Student: The target is an archaeal nucleotidyltransferase domain-containing protein: MVNFSAYPALQGRGTTSLPANLSQLFRSKYTVVGVSSPPEWRLAEKYASLLREKLGDSLLAVAVFGSLARGDAKFPESDIDILVVLHGVSCTISERLKLLDGAREKLRGLEEYSAFISKYGWAPVLQEHVLSEEELKAHPPVLLDMTQHVRILYDNGILHDELEKLKRRLKELGAKKVGGFWVLKPDVKAGEAVEL

The starting minibinder is: SYSPEEFASKFKEAVEKVDKDDLTLEKIAEIVFEHGYGEYDVKILEYDEEEDAYNLEVEVDGVLYTFKLKEDGSLTFISAKEVESNN

Co-folded model of the target and the binder:
Amino acid sequence: MVNFSAYPALQGRGTTSLPANLSQLFRSKYTVVGVSSPPEWRLAEKYASLLREKLGDSLLAVAVFGSLARGDAKFPESDIDILVVLHGVSCTISERLKLLDGAREKLRGLEEYSAFISKYGWAPVLQEHVLSEEELKAHPPVLLDMTQHVRILYDNGILHDELEKLKRRLKELGAKKVGGFWVLKPDVKAGEAVEL
Amino acid sequence: SYSPEEFASKFKEAVEKVDKDDLTLEKIAEIVFEHGYGEYDVKILEYDEEEDAYNLEVEVDGVLYTFKLKEDGSLTFISAKEVESNN
């Protein structure tokens, strides 16, 4: 998780710098110090809320994955990777992304969007990955990293359940992540299929 | 989703496992992020001379939690109160 200890969250009363440890805190008798969610996480949370508002019961889950979830995002260069699970989608990728347009447009008008630009100097790049519940249950490769690093922002239960199933399957296979790649079954022979 | 009592218990447990020399406001915020849901705001407020402790406020998942934080890193849970949006 990324922390903003040096910046806006630290403009509480009393001081602009955080104590180095508990002993310094108690020695210094600070009046107020604080930390809050950084802009990228506030933005992601607001987007999830807007998706819930616009899509209602069609929205099954929203989660952040990728570099932001791993804690190694570098903004503004990094994308914010967002999994969106929708009930009953069967349309093209382009058409699925258009279902998100209302939420995305409204997000651009929020303080959280402006706060991201103010901090990082550039607009956030949201990279949405839209799956149906059937596609989620097929355990596509995009889920592999989420077994280790994911922040679920909304879930009716389906995403948690499928990630737990996938974690168990990876353990059964002896799967390992090596050099940024998953090796699903170390002894698999050439041409042998591995089902997740 | 956690009840306020579940969050307060898990949070206290996690904070108290951190060596006091490693316990910072940033570390406390990390623990809030790990155990909470949604946006957070963490504040250390006025030193309480009678308790020899700080008031620690944690706002997460629409709930404002208050603890007493002692120099040895121990937490005493004081209250949890739901926070409503104004307007």

Tutor: All structures and outcomes here come from computation, not from experiment.

Student: What does F33->E + D41->M + L45->I do to the binder?

Tutor: It is predicted to be very harmful. Binder F33 originally rests against target W41 and R151, binder L45 meets target V32, and binder D41 makes little contact. The variant cannot be placed reliably, perhaps because a carboxylate replaces the ring beside W41, though no substitution is isolated.

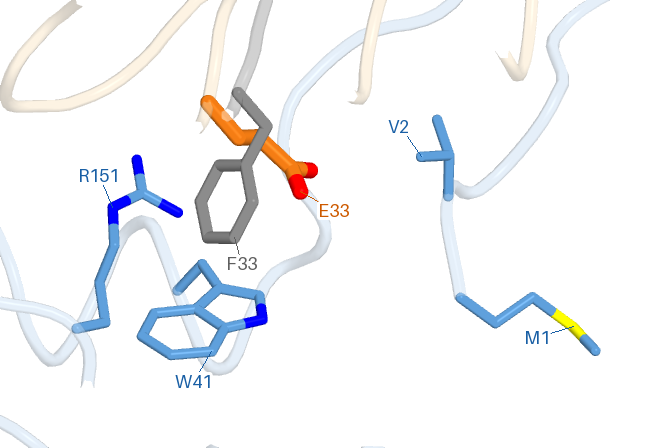
F33->E near target W41 and R151, with the old side chain gray, the new orange and target residues blue. The close-ups each come from a single predicted structure, whose polar contacts are dashed; only those that persist from model to model count as bonds in the text.

Student: And G38->N + V42->D + K70->F?

Tutor: That scores far below the baseline, with no dependable docking. Binder G38 and K70 only graze the target, but V42 hydrogen-bonds to target V35, backbone to backbone. Aspartate, a poor strand former, may upset that pairing.

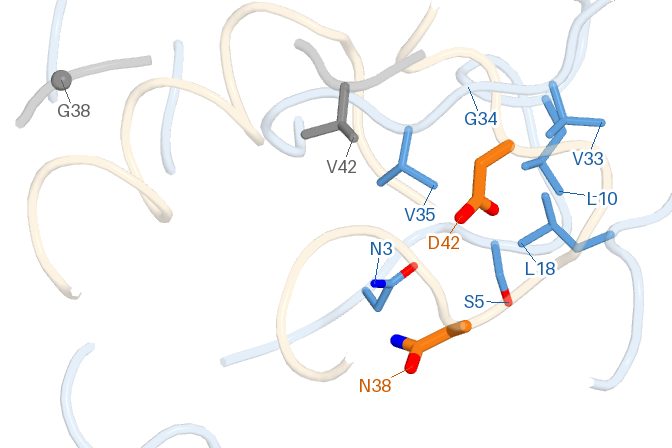
V42->D + G38->N, overlaid on the earlier pose, with target V33, G34 and V35.

Student: What about D41->Y + K43->V + Y54->N?

Tutor: It is predicted to diminish binding sharply, leaving the new contacts uncertain. Binder Y54 lies against target L25, F26 and K29, while the other two positions hardly engage. Small, polar asparagine may cover that patch poorly.

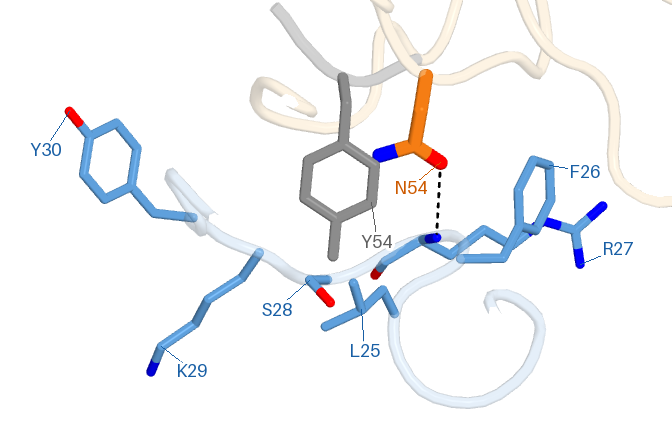
Y54->N beside target L25, F26 and K29.

Student: How does E34->V + Y37->W + K43->Y + Y54->F fare?

Tutor: It scores far lower and finds no convincing placement. Binder Y37 hydrogen-bonds to the target backbone at L153 and Y154, and binder Y54 at L25, K29 and Y30. Both hydroxyls disappear, but the other changes could equally be responsible.

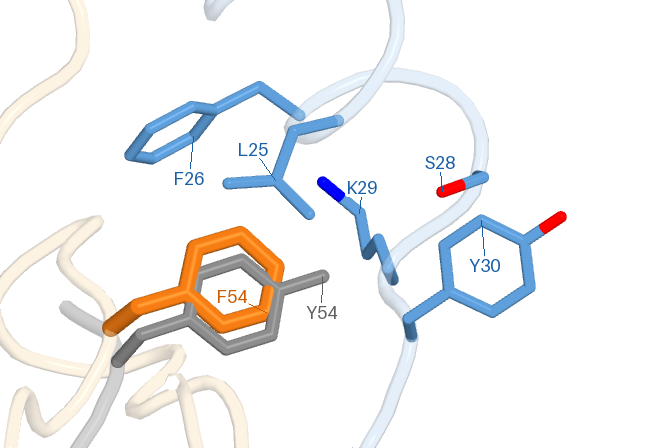
Y54->F beside target L25, F26, K29 and Y30.

Student: And F33->H + E39->T?

Tutor: This is predicted to be helpful and becomes the baseline. Binder H33 keeps a ring against target W41 and R151. Binder T39 retains contact with target R42 and E45, adds S37, and removes a negative charge near target E112, plausibly easing repulsion. The backbone of binder G38 also gains a hydrogen bond to R151.

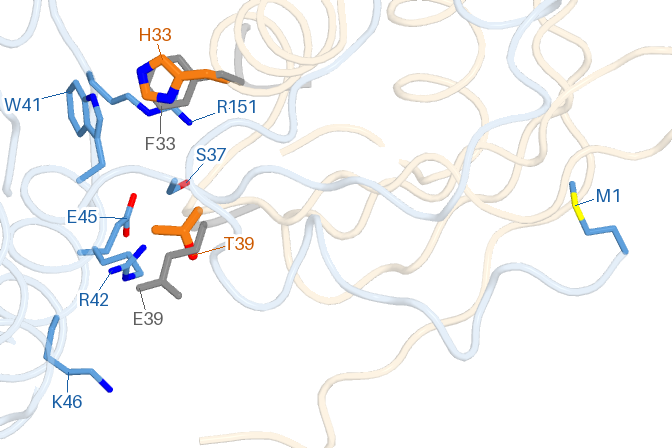
F33->H + E39->T with target S37, W41, R42, E45 and R151.

Student: What happens with Y37->Q + K43->V + Y54->M?

Tutor: It is predicted to boost binding, and all three carry forward. Binder Y37 by now only brushes target R151, whereas Q37 hydrogen-bonds to the backbone of target I152. Binder V43 gains nonpolar contacts with target V2 and L10. Binder M54 still covers target L25 and F26, suggesting that tyrosine's hydrogen bonds are dispensable there.

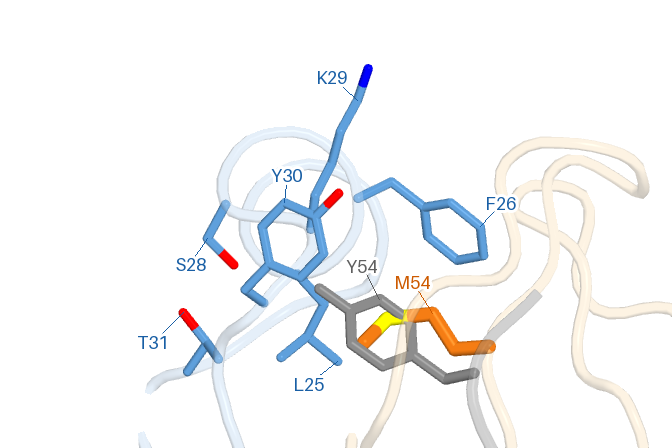
Y54->M beside target L25 and F26.

Student: What about L25->E + E46->M?

Tutor: It is predicted to be very harmful, and no reliable complex emerges. Binder E46 is peripheral, but binder L25 nestles against target L18, V33, G34 and V35. Burying a charge there is probably costly.

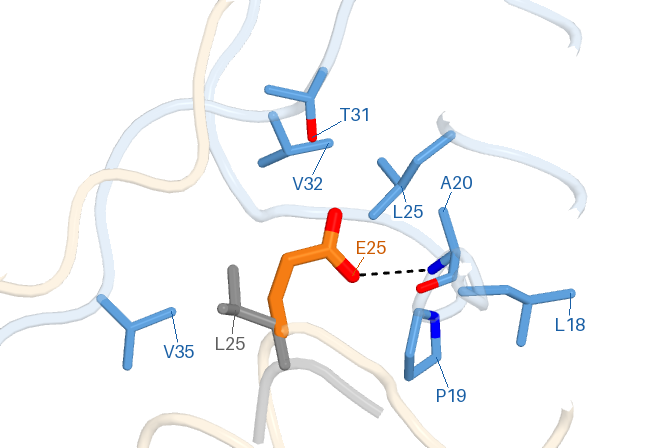
L25->E near target L18 and V35.

Student: And T39->I + Y40->L + I44->L + L45->I?

Tutor: This trial scores far below the baseline, without a trustworthy pose. Binder Y40 lies along target V35 to S37, and the backbones of binder Y40 and I44 pair with target S37 and V33. Reshaping four side chains along this edge may spoil the fit.

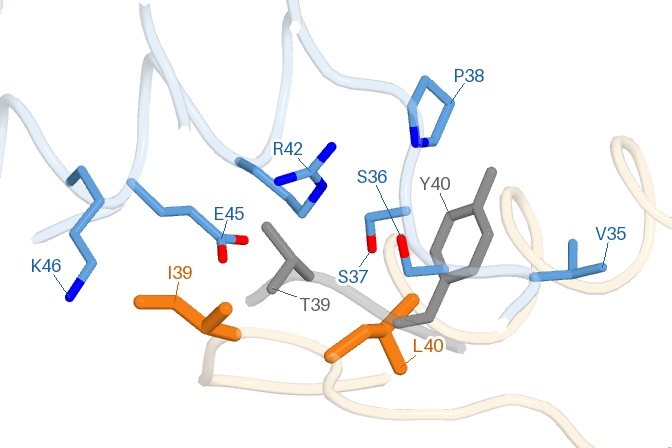
Y40->L + T39->I with target V35, S37, R42 and E45.

Student: How about Y40->E + D41->F + M54->N?

Tutor: Binding is predicted to diminish greatly, with the placement unresolved. In the baseline, binder D41 hydrogen-bonds to target S36 and forms a salt bridge with R42. Phenylalanine can do neither, and the binder also loses Y40's ring and M54's nonpolar surface.

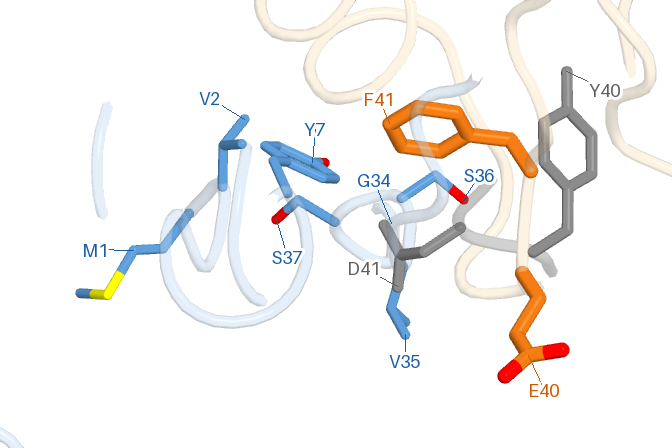
D41->F + Y40->E near target V35, S36 and S37.

Student: What does D41->R + E49->R + E57->N give?

Tutor: It scores far lower, with no credible docking. Binder E49 and E57 scarcely reach the target, so the likelier cause is the positive charge at 41 facing target R42.

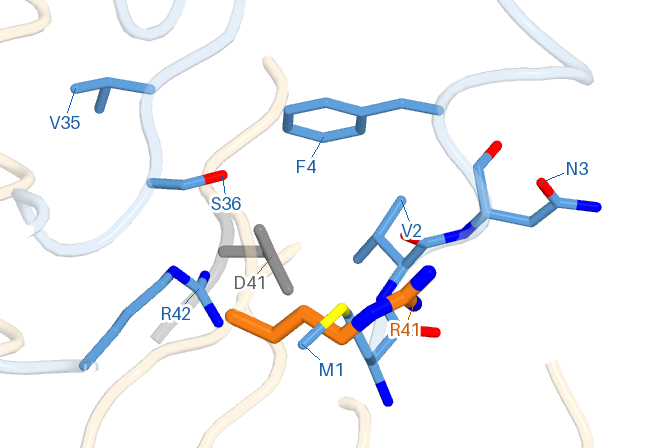
D41->R, overlaid on the earlier pose, near target S36 and R42.

Student: And H33->K + E49->G + E71->Q?

Tutor: It is predicted to be strongly harmful, and its contacts are unclear. Lysine trades the ring against target W41 for a positive charge near R151, a plausible mismatch. Binder E71's contacts with target S23 and F26 may also suffer.

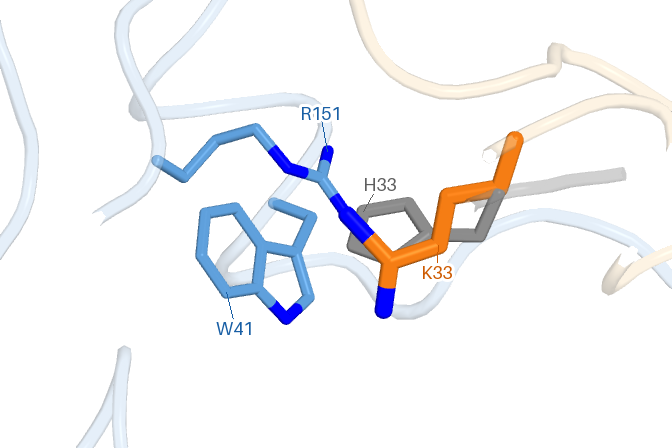
H33->K beside target W41 and R151.

Student: What about Q37->I + K70->L + E71->P?

Tutor: That scores below the baseline. Binder I37 cannot make glutamine's hydrogen bond to target I152, P71 keeps target F26 but loses S23, and position 70 stays marginal. The backbone bond between binder V42 and target V35 also goes, which gains elsewhere apparently do not offset.

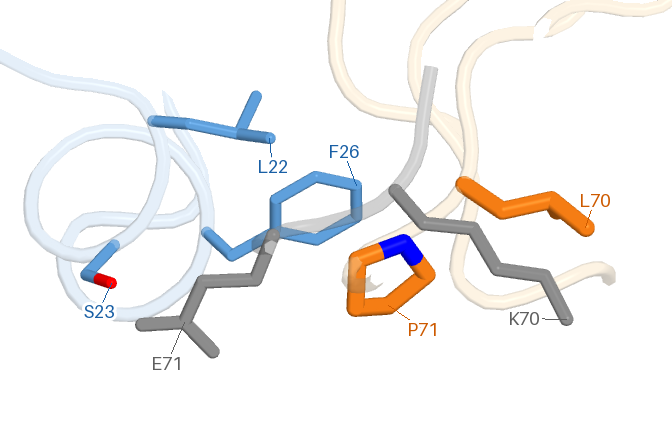
E71->P + K70->L near target L22, S23 and F26.

Student: How does H33->G + V43->N + I44->L do?

Tutor: It is predicted to diminish binding substantially. Binder G33 gives up target W41 and R151, N43 loses target V2 and L10, and the loop at binder 36 to 38 sheds hydrogen bonds. Binder L44 preserves isoleucine's contacts, so the other two substitutions look more responsible.

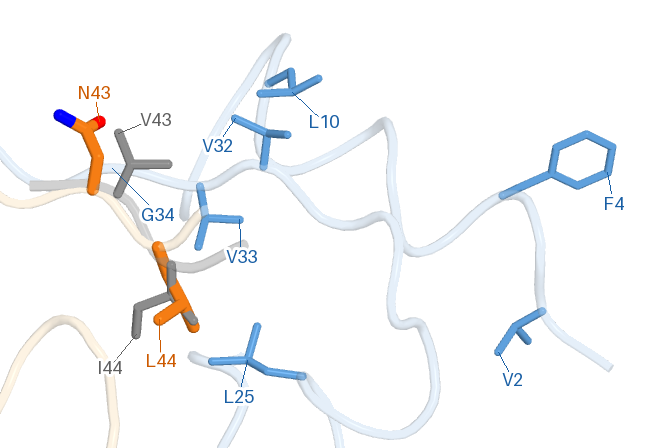
I44->L + V43->N with target V2, L10, L25 and V33.

Student: And Y40->D + D41->F + M54->A?

Tutor: This scores far below the baseline and cannot be positioned confidently. The binder loses its ring along target V35 to S37 and its salt bridge to target R42, while alanine is probably too short to cover target L25 and F26.

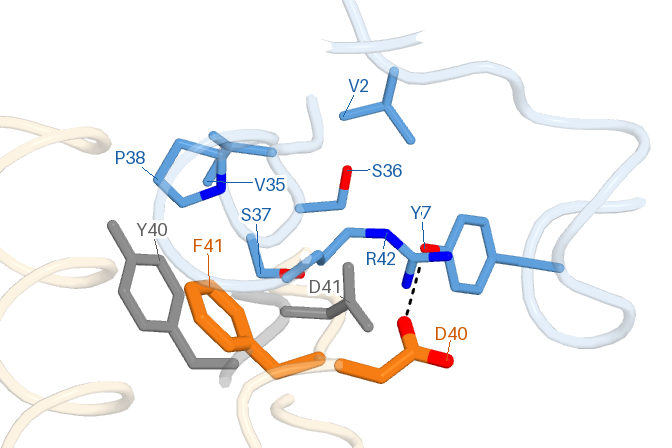
D41->F + Y40->D near target S36, S37 and R42.

Student: What comes of G36->S + V42->G + E59->I?

Tutor: It is predicted to be very harmful. Binder S36 adds a hydrogen bond to target R151, but G42 loses the backbone pairing with target V35, perhaps because glycine loosens the strand. Binder I59 exchanges hydrogen bonds to target M1 and V2 for contact with Y7.

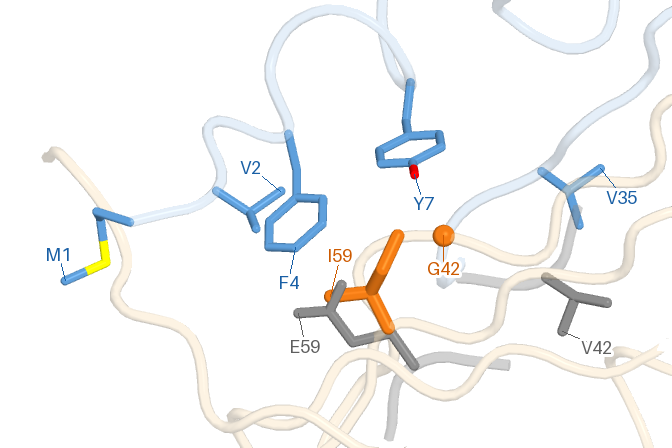
E59->I + V42->G with target M1, V2, Y7 and V35.

Student: And G38->H + V43->M?

Tutor: It scores far lower, and the binder shifts. Its H38 loses the backbone bond to target R151, M43 leaves target V2 and L10 to pair with V35, and binder L25 comes away from target V33 to V35. The larger side chains may not fit the earlier arrangement.

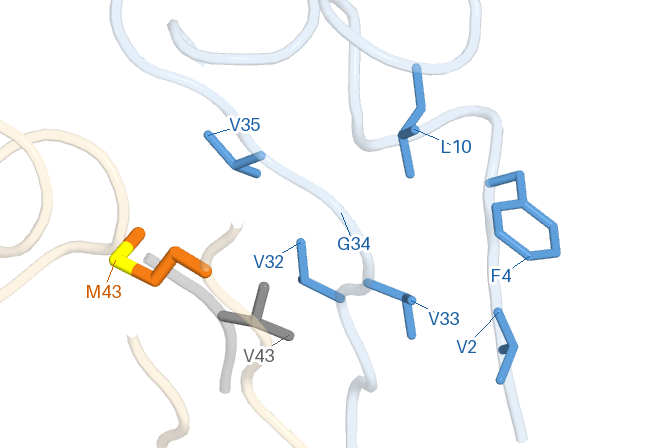
V43->M with target V2, L10 and V35.

Student: What about K20->A + E30->Q + E34->W + L45->K?

Tutor: It is predicted to boost binding, and all four stay. Binder E30 and E34 made little or no contact. Now Q30 meets target F4, A9 and L10, while W34 lies against target Y7, P8, L10, A69 and R151 and hydrogen-bonds to P8's backbone. Binder K45 keeps target V32 but loses Y7, and binder A20 just grazes target L22. A broad indole plausibly suits this largely nonpolar patch, though its contribution is not isolated.

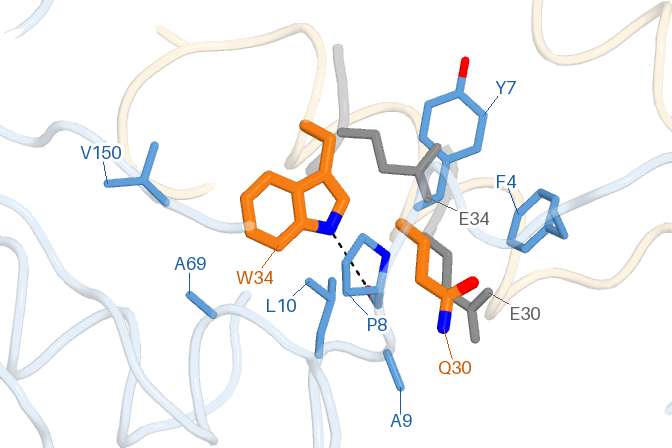
E34->W + E30->Q with target F4, Y7, P8, L10 and A69.

Student: Which design is best overall?

Tutor: That one, which scores far above the start and has a confidently predicted interface: SYSPEEFASKFKEAVEKVDADDLTLEKIAQIVHWHGQGTYDVVIKEYDEEEDAMNLEVEVDGVLYTFKLKEDGSLTFISAKEVESNN

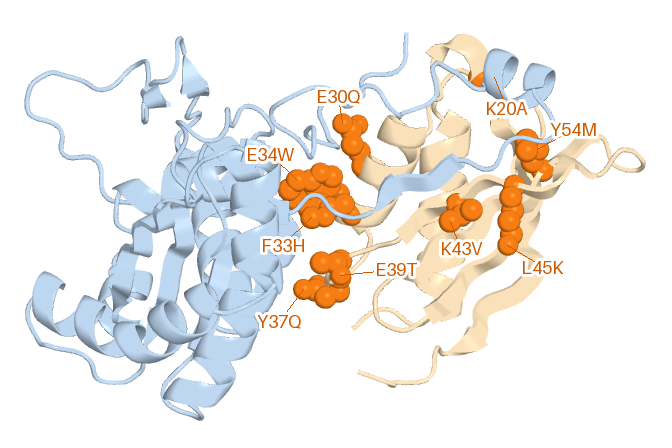
The final complex, with the target pale blue, the binder pale orange and side chains differing from the start as orange spheres.

Student: So what does this target want from a binder?

Tutor: The predictions favor backbone pairing of binder 40, 42 and 44 with target S37, V35 and V33, supported by tyrosine at 40, aspartate at 41 facing target R42, and a strand former at 42. They favor nonpolar side chains at binder 25, against target L18 and V35, and at 54, against target L25 and F26. They also prefer a ring at 33 beside target W41 and R151, a small neutral residue at 39, and glutamine at 30 with tryptophan at 34 against the target's N-terminal loop.

Because the substitutions come in groups, these preferences are inferences. The predictions argue against charge at binder 25 or 33, aspartate or glycine at 42, short side chains at 54, added bulk at 38, and giving up Y40 or D41.